# Fitting an antibody to the helical face of an AlpA protein

The binder, an antibody Fv, covered a largely helical surface of an AlpA family phage regulatory protein from Pseudomonas, along with adjoining loops. All structures and binding effects here were computed, not measured, and may be mistaken.

Target sequence: MNHSTNAPIVFLALPEVKRRTGMGTTYIYTEMNAGRFPKAVRVGKRATRWIEAEVDHWCQQRIDASRPMEPEEQAA

Starting binder: VH: EVQLVESGGGLVQPGGSLRLSCAASGFTSDISMMHWVRQAPGKGLEWVAYILTSVGYTDYADSVKGRFTISADTSKNTAYLQMNSLRAEDTAVYYCARIDFPPSKGDIRGLDYWGQGTLVTVSS VL: DIQMTQSPSSLSASVGDRVTITCRASQDIRRGLAWYQQKPGKAPKLLIYSASRLQSGVPSRFSGSGSGTDFTLTISSLQPEDFATYYCQQLLVDPLTFGQGTKVEIK

Predicted starting complex, target first:
């Protein structure tokens, strides 16, 4: 169930996406077009933005992949 | 069929300005990065700048920030490099190059399209 | 900035030799590496992208390997047209940086 009514939607421009991910423009566009990075939204004729929550979630997925659960924590 | 053609190189005095053009033809992708890469005589390759043409986002090497401006005219499929406050160390062959971002591509690409280069000489 | 260091700076080899060139990144670039060939007076030509993917039209004697910080370009049997300078480039983070080049000469 999506409950985002209390959290404002924040749009990020490409420079901030690069800063938060540590990745360059080439990587971000490659991964976005491959479906492995959140797709940008068009917020104006020439304004392309990313949703902060989606970028932060992508970052958390990378953290989780680098720090998998310990075996005794994997319930049967 | 796919072609990049640079023009605008030449001899210029230190402190001068020059504008390079890179005309692209035969490309079908909606999203691309146009790059300038330079090579001083007898030296290696140095990335200079790119423009993500669909949105006009630009980035520059530190060695040229504040002096060079990359731009594009998508209606002409042409990228430009405005070079101001030129110095002797800017002497190089300037190549334009391109990366495309077609839908569903999964691997990070290299610069797969290059022009033949245009020589810029900054000398008294 | 990520520094890309190639080894050796130059080498001499004979037609038919196996040639190995290495490229080391100052920090983890995953597989965000490309290899280029450049002959005198010509523009660079892309050989390998994503560390190991052969560009269309490039002979299969060229191969790339590695991930992270250490990468290798291999020419399995050197041909006369392979005498050139080779460059690596990282494309993971900006600025996009090149190695200093490796010149492959006739022995």
């Amino acid at each position: 169930m999506n409950h985002s009514t209390n959290a404002p939607i924040v749009f990020l421009a490409l420079p901030e996406v690069k800063r938060r991910t540590g990745m360059g423009t080439t990587y971000i566009y490659t991964e976005m077009n491959a479906g492995r990075f959140p797709k940008a939204v068009r917020v104006g004729k020439r304004a392309t933005r990313w949703i902060e929550a989606e970028v932060d979630h992508w970052c958390q997925q990378r953290i989780d992949a680098s720090r998998p659960m310990e075996p005794e924590e994997q319930a049967a | 069929e796919v072609q990049l053609v640079e023009s605008g190189g030449g001899l210029v005095q230190p402190g001068g300005s020059l504008r390079l053009s890179c005309a692209a033809s035969g490309f079908t992708s909606d999203i691309s990065m146009m790059h300038w890469v330079r090579q001083a005589p007898g030296k290696g390759l140095e990335w200079v700048a790119y423009i993500l043409t669909s949105v006009g986002y630009t980035d520059y090497a530190d060695s040229v920030k504040g002096r060079f401006t990359i731009s594009a005219d998508t209606s002409k499929n042409t990228a430009y490099l405005q070079m101001n406050s030129l110095r002797a160390e800017d002497t190089a062959v300037y190549y334009c190059a391109r990366i495309d971002f077609p839908p569903s591509k999964g691997d990070i690409r290299g610069l797969d399209y290059w022009g033949q280069g245009t020589l810029v000489t900054v000398s008294s | 900035d990520i520094q890309m260091t190639q080894s050796p700076s130059s080498l001499s080899a004979s037609v038919g030799d196996r040639v190995t060139i290495t490229c080391r990144a100052s920090q983890d670039i995953r597989r965000g590496l490309a290899w280029y060939q450049q002959k005198p007076g010509k523009a660079p030509k892309l050989l390998i992208y994503s560390a190991s993917r052969l560009q269309s039209g490039v002979p299969s004697r060229f191969s790339g390997s590695g991930s992270g910080t250490d990468f290798t370009l291999t020419i399995s049997s050197l041909q006369p047209e392979d005498f050139a300078t080779y460059y690596c480039q990282q494309l993971l983070v900006d600025p996009l940086t090149f190695g200093q080049g490796t010149k492959v000469e006739i022995k």

Numbering runs sequentially along each chain, not by an antibody scheme. At the start, heavy Met33, Phe101 and Ile108 gathered around target Thr26. Heavy Asp59 and light Asp94 paired with target Lys18, while light Leu92 lay against target Met23 and Tyr27.

## The heavy-chain loops

Serine went in place of heavy Arg109, and the complex was predicted to hold more tightly than the starting baseline. The arginine, in CDR-H3, had only grazed target Thr26, and serine made no lasting contact. Heavy Ser104 also lost its backbone hydrogen bond to target Asn33, so the contacts did not explain the gain. This variant became the baseline.

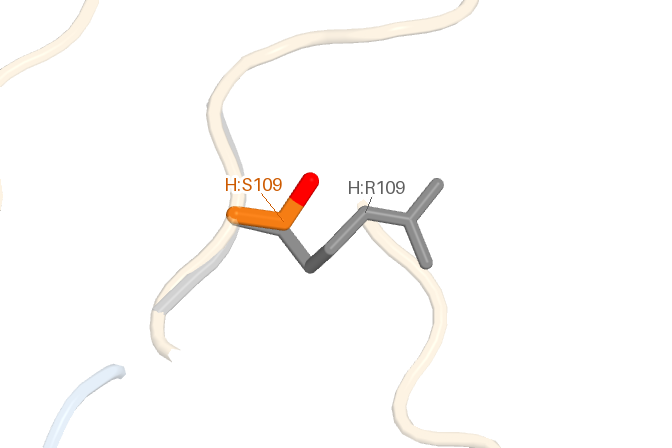
Serine in place of heavy Arg109, with the old side chain gray and the new one orange; target residues, blue in close-ups, are too distant to appear here. In every panel, a dashed line is a polar contact in that particular model; the text goes by what most predictions agree on, which may be fewer bonds.

The variant with leucine in place of heavy Met33, leucine in place of heavy Phe101 and proline in place of heavy Ile108 looked, in prediction, like a far worse binder than the baseline. The original side chains had together covered target Thr25, Thr26, Tyr27, Tyr29 and Thr30. The variant could not be placed reliably and was dropped. Disrupted central packing was a plausible cause, though no single edit could be blamed.

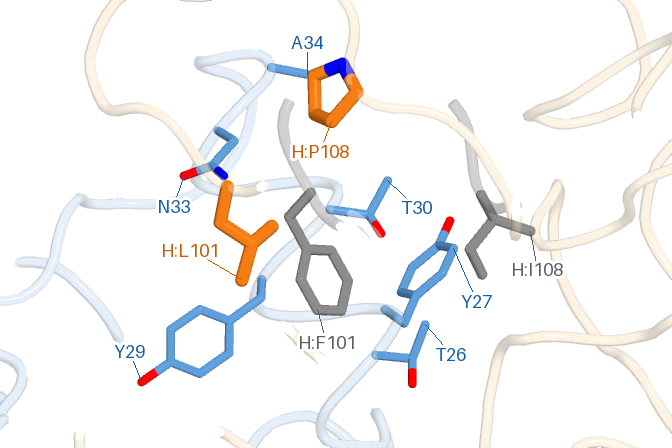
Leucine in place of heavy Phe101 and proline in place of heavy Ile108, near target Thr26, Tyr27, Tyr29 and Thr30.

Serine in place of heavy Asp59 yielded a much looser predicted binder and was not kept. The aspartate, in CDR-H2, had formed a salt bridge with target Lys18; with serine, no trustworthy pose emerged. Serine is shorter and uncharged, which suggested that a carboxylate near this lysine mattered.

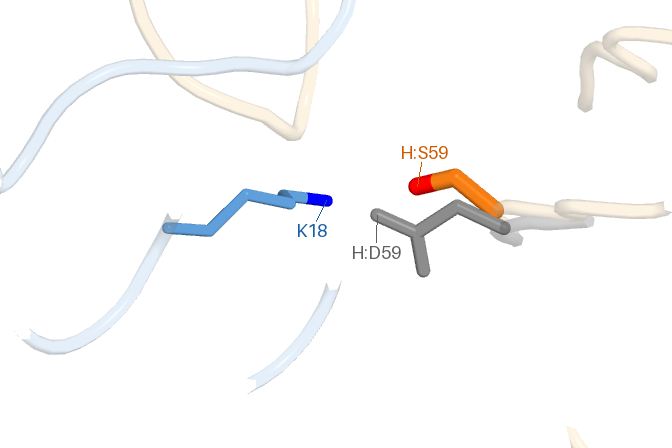
Serine in place of heavy Asp59, laid onto the earlier pose beside target Lys18.

Threonine in place of heavy Ile31 was predicted to be detrimental to binding. Isoleucine, in CDR-H1, had rested on target Tyr29, whereas threonine found no steady partner, probably because a smaller, more polar side chain covers an aromatic ring less well. Light Leu92 also lost its packing on target Met23. Isoleucine stayed.

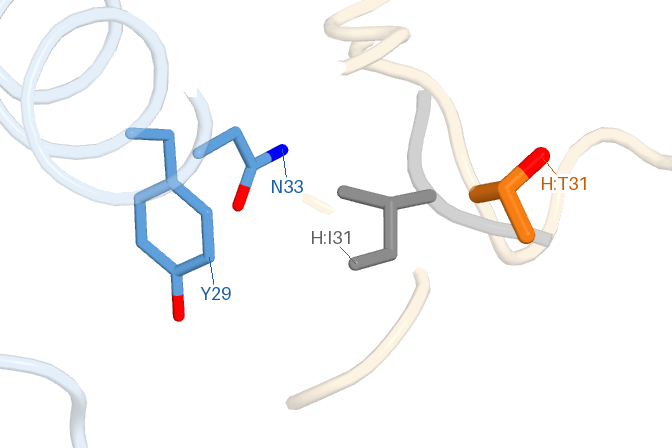
Threonine in place of heavy Ile31, near target Tyr29 and Asn33.

## The flanks of the target helix

Aspartate in place of heavy Val55, glycine in place of heavy Ser104 and tyrosine in place of light Leu92 gave a complex computed to bind more tightly than the baseline. Valine had only skimmed target Tyr29, Arg46 and Thr48, while aspartate hydrogen-bonded to that threonine, on a strand. Glycine brushed target Asn33, where serine had made no stable contact. Tyrosine preserved leucine's packing on target Met23 and Tyr27 and its backbone hydrogen bond with target Gly24.

Elsewhere, the backbone of heavy Pro102 gained a hydrogen bond to target Asn33, heavy Tyr50 lost one to target Lys18, and light Arg30 switched from hydrogen bonding to packing on target Tyr27. The new bonds or the broader aromatic surface may have helped, but the edits were not tested separately. All three entered the baseline.

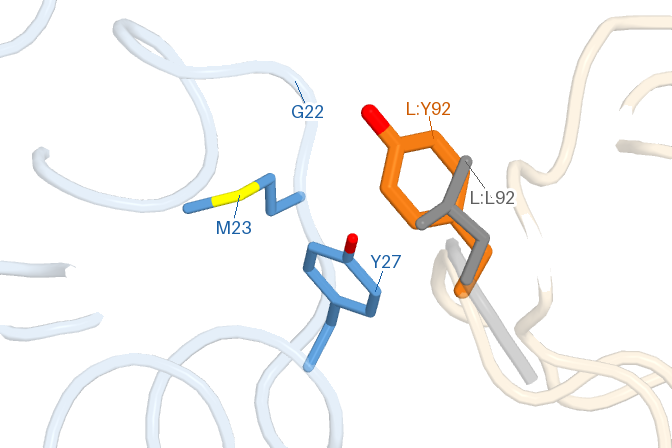
Tyrosine in place of light Leu92, beside target Gly22, Met23 and Tyr27.

With phenylalanine in place of heavy Leu52 and asparagine in place of both heavy Asp55 and Gly106, the modelled variant looked like a far worse binder. Phenylalanine added target Thr25 to leucine's contact with target Tyr29. Heavy Asn55 bonded to target Tyr29 instead of Thr48, and heavy Asn106 kept the backbone bond to target Arg36 while touching target Ala34. However, heavy Ile31 left target Tyr29, and heavy Tyr57 traded its bond to target Lys18 for one to the backbone of target Leu14. Added bulk may have displaced useful neighbours. The baseline stood.

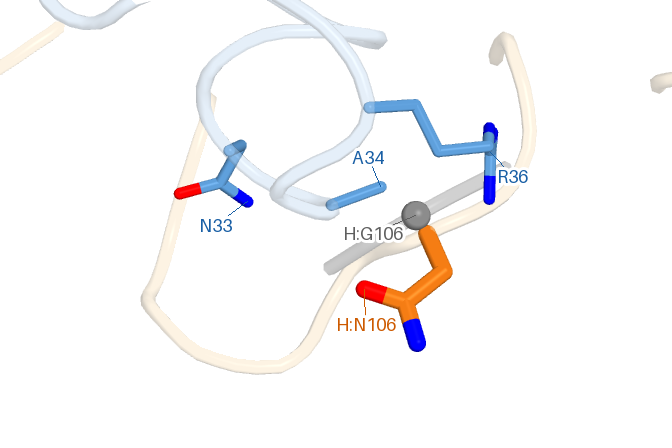
Asparagine in place of heavy Gly106, with target Asn33, Ala34 and Arg36.

Glutamate in place of heavy Lys105, proline in place of heavy Ile108 and tyrosine in place of light Leu91 yielded a predicted binder roughly equivalent to the baseline. Glutamate lost lysine's faint contacts, and proline met target Thr30 and Asn33 instead of Thr26 and Tyr27. Tyrosine kept leucine's contact with target Thr26 and reached target Tyr27 and Thr30, adding a backbone bond to the former.

That wider coverage may have offset losses, since heavy Phe101 left target Thr26 and both heavy Tyr57 and Asp59 lost their bonds to target Lys18. The salt bridge thus seemed dispensable in this setting, with the aspartate itself still present. None of the edits was kept.

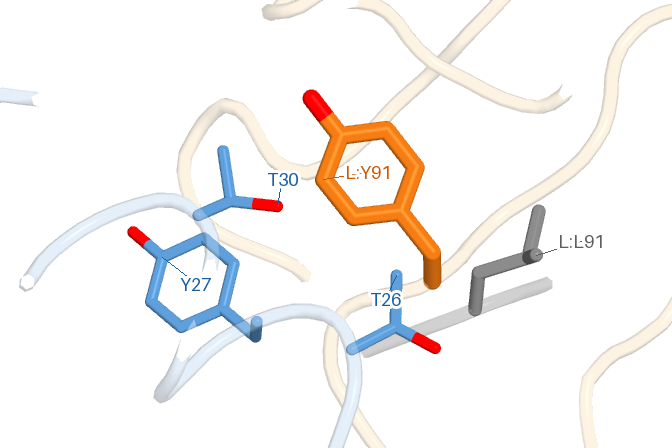
Tyrosine in place of light Leu91, with target Thr26, Tyr27 and Thr30.

Applied together, isoleucine in place of heavy Tyr57, phenylalanine in place of light Leu91 and arginine in place of light Tyr92 were predicted to be strongly detrimental. Isoleucine still touched target Leu14 but lost target Pro15 and had no hydroxyl to offer target Lys18. Phenylalanine sat on target Thr26 as leucine had. Arginine retained target Gly24 and Tyr27 but gave up Met23. Thinner packing probably contributed, and a new salt bridge from heavy Asp55 to target Arg42 did not rescue the variant, which was discarded.

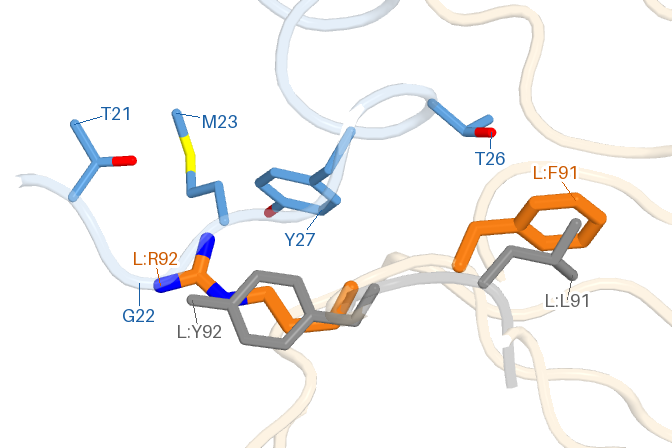
Arginine in place of light Tyr92 and phenylalanine in place of light Leu91, near target Met23, Thr26 and Tyr27.

## Around target Thr26

With tyrosine in place of light Leu96, the complex was expected to bind less tightly than the baseline. Leucine, in CDR-L3, had scarcely reached target Thr26. Tyrosine pressed against it and hydrogen-bonded to it and to the backbone of target Thr25. These added contacts did not account for the decline; crowding or the cost of burying a hydroxyl might have. Leucine stayed.

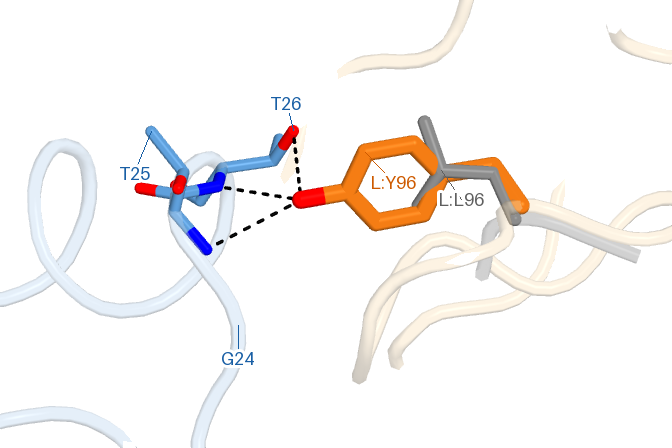
Tyrosine in place of light Leu96, beside target Gly24, Thr25 and Thr26.

The variant with phenylalanine in place of heavy Ile99 looked like a worse predicted binder. The ring turned a glancing contact with target Thr26 into firm packing, and new contacts appeared elsewhere with target Arg46 and Met23. Yet heavy Pro102 lost its bond to target Asn33, hinting that the larger side chain had shifted CDR-H3. The edit was dropped.

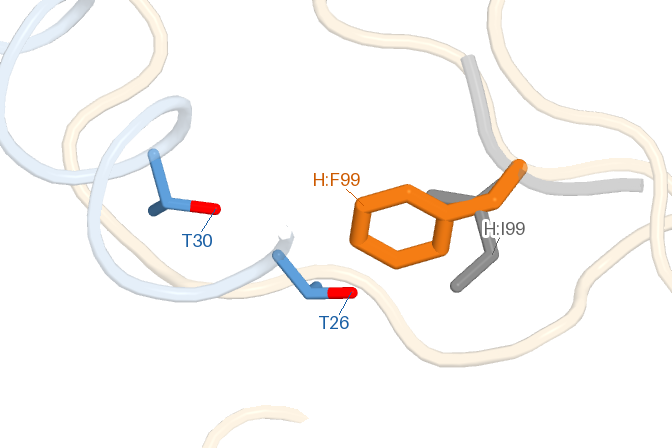
Phenylalanine in place of heavy Ile99, with target Thr26 and Thr30.

## CDR-H3, CDR-L3 and the rim

Methionine in place of heavy Pro102, tyrosine in place of heavy Asp107 and phenylalanine in place of light Tyr92 yielded about the same computed binding as the baseline. Heavy positions 101 and 102 lost their backbone bonds to target Asn33, and the new tyrosine only skirted target Thr30, as aspartate had. Light Phe92 reproduced its predecessor's contacts, suggesting that the hydroxyl there contributed little. The baseline was unchanged.

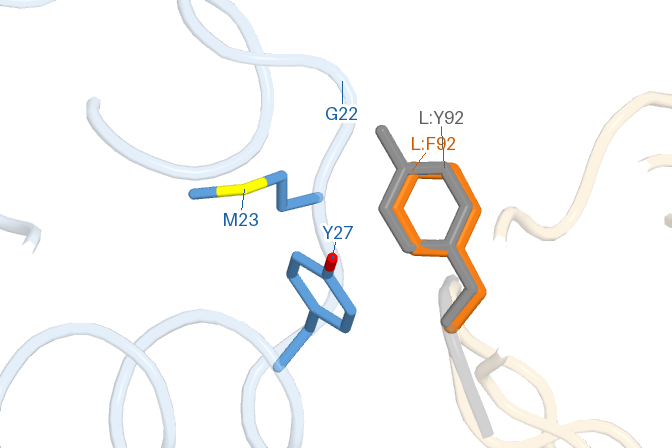
Phenylalanine in place of light Tyr92, beside target Gly22, Met23 and Tyr27.

Tryptophan in place of heavy Phe101, serine in place of heavy Ile108 and tyrosine in place of light Asp94 were predicted to harm binding severely. The original heavy residues had covered target Thr26, Tyr27 and Tyr29, while the aspartate had held target Lys18 and the backbone of target Thr25. The variant had no dependable pose, so altered packing and lost charge both remained possible causes. It was set aside.

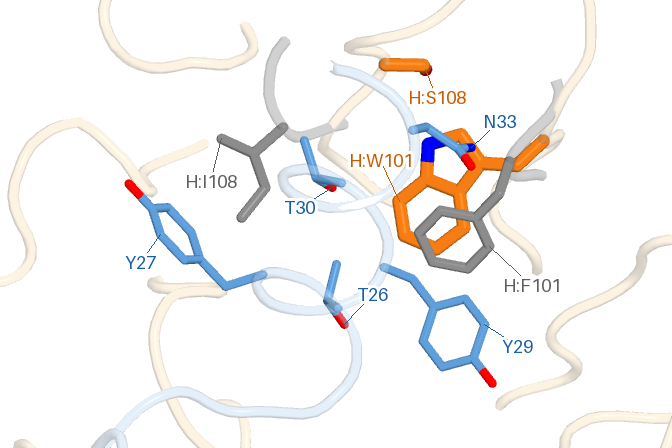
Tryptophan in place of heavy Phe101 and serine in place of heavy Ile108, laid onto the earlier pose near target Thr26, Tyr27 and Tyr29.

Valine in place of heavy Phe101, asparagine in place of heavy Gly106 and serine in place of light Val93 gave a complex modelled as less tight than the baseline. Valine touched target Thr30 and Asn33 but no longer Thr26 and Tyr29, and light Leu91 also left target Thr26. Asparagine preserved the backbone bond to target Arg36, and serine turned a faint contact into a hydrogen bond with the backbone of target Gly22. Lost central packing may have outweighed that gain, and nothing was carried forward.

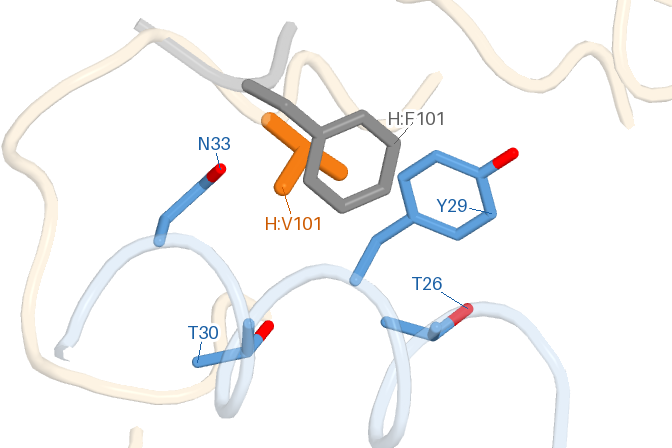
Valine in place of heavy Phe101, with target Thr26, Tyr29, Thr30 and Asn33.

The variant with leucine in place of heavy Met33, valine in place of heavy Phe101 and asparagine in place of heavy Gly106 looked far worse than the baseline in predicted binding. Leucine kept target Thr26 but lost Thr25, valine merely brushed target Asn33, and the backbone bond to target Arg36 persisted. Shortening both central side chains may have compounded the damage, although this variant also lacked the previous one's light Ser93. It was rejected.

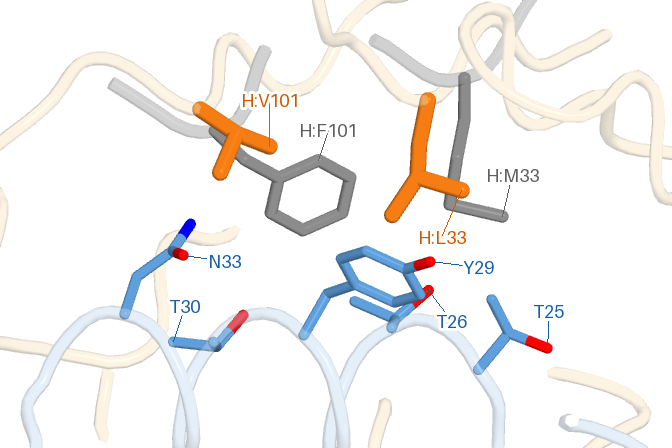
Valine in place of heavy Phe101 and leucine in place of heavy Met33, near target Thr25, Thr26, Tyr29 and Asn33.

Asparagine in place of light Leu96 yielded a binder predicted to be about equal to the baseline. Both side chains only grazed target Thr26. Light Asp94 gained contacts with target Gly24 and Thr25, while light Arg30 left target Tyr27. Set beside the tyrosine result, this suggested that size mattered more than polarity here. The edit was not adopted.

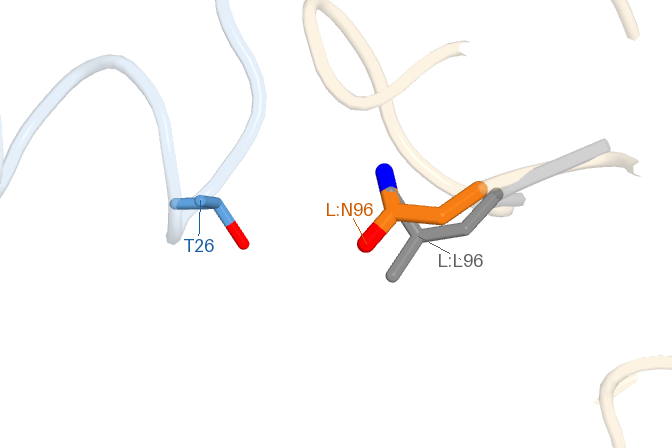
Asparagine in place of light Leu96, beside target Thr26.

Proline in place of heavy Asp55, glutamate in place of heavy Asp107 and methionine in place of light Leu96 were predicted to be detrimental. Proline leaned on target Thr48 without aspartate's hydrogen bond, while glutamate and methionine remained marginal at target Thr30 and Thr26. Heavy Tyr57 bonded to the backbone of target Thr48 instead of target Lys18. Rearranged CDR-H2 bonding was one possible explanation, and the baseline stood.

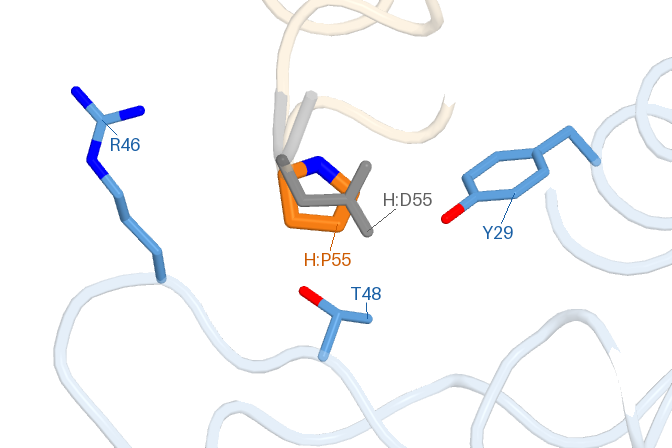
Proline in place of heavy Asp55, with target Tyr29, Arg46 and Thr48.

## The whole interface

The best design carried serine in place of heavy Arg109, aspartate in place of heavy Val55, glycine in place of heavy Ser104 and tyrosine in place of light Leu92. It was predicted to bind better than the start, with moderate confidence in its modelled interface.

Final binder: VH: EVQLVESGGGLVQPGGSLRLSCAASGFTSDISMMHWVRQAPGKGLEWVAYILTSDGYTDYADSVKGRFTISADTSKNTAYLQMNSLRAEDTAVYYCARIDFPPGKGDISGLDYWGQGTLVTVSS VL: DIQMTQSPSSLSASVGDRVTITCRASQDIRRGLAWYQQKPGKAPKLLIYSASRLQSGVPSRFSGSGSGTDFTLTISSLQPEDFATYYCQQLYVDPLTFGQGTKVEIK

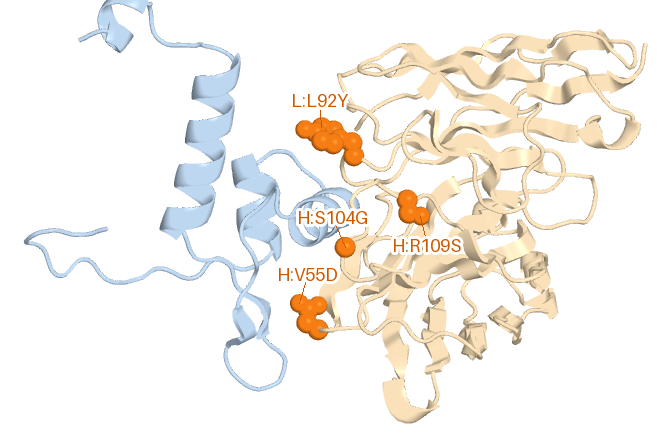
The final complex, with the target pale blue, the binder pale orange and the side chains that differ from the start as orange spheres.

The predictions favored hydrophobic cover over target Thr25 to Tyr29, supplied by heavy Ile31, Met33, Leu52, Phe101 and Ile108 and light Leu91, although only heavy Ile31 was tested alone. Around target Lys18, they favored keeping the acidic heavy Asp59 and light Asp94, along with heavy Tyr57. More tentatively, they favored an aromatic ring at light 92 against target Met23 and Tyr27, and aspartate at heavy 55 facing target Thr48. At heavy 109, they preferred serine to arginine.

They disfavored removing the charge at heavy 59, shrinking several central side chains together, and putting aromatic rings at light 96 or heavy 99, where extra contact with target Thr26 came with weaker predicted binding.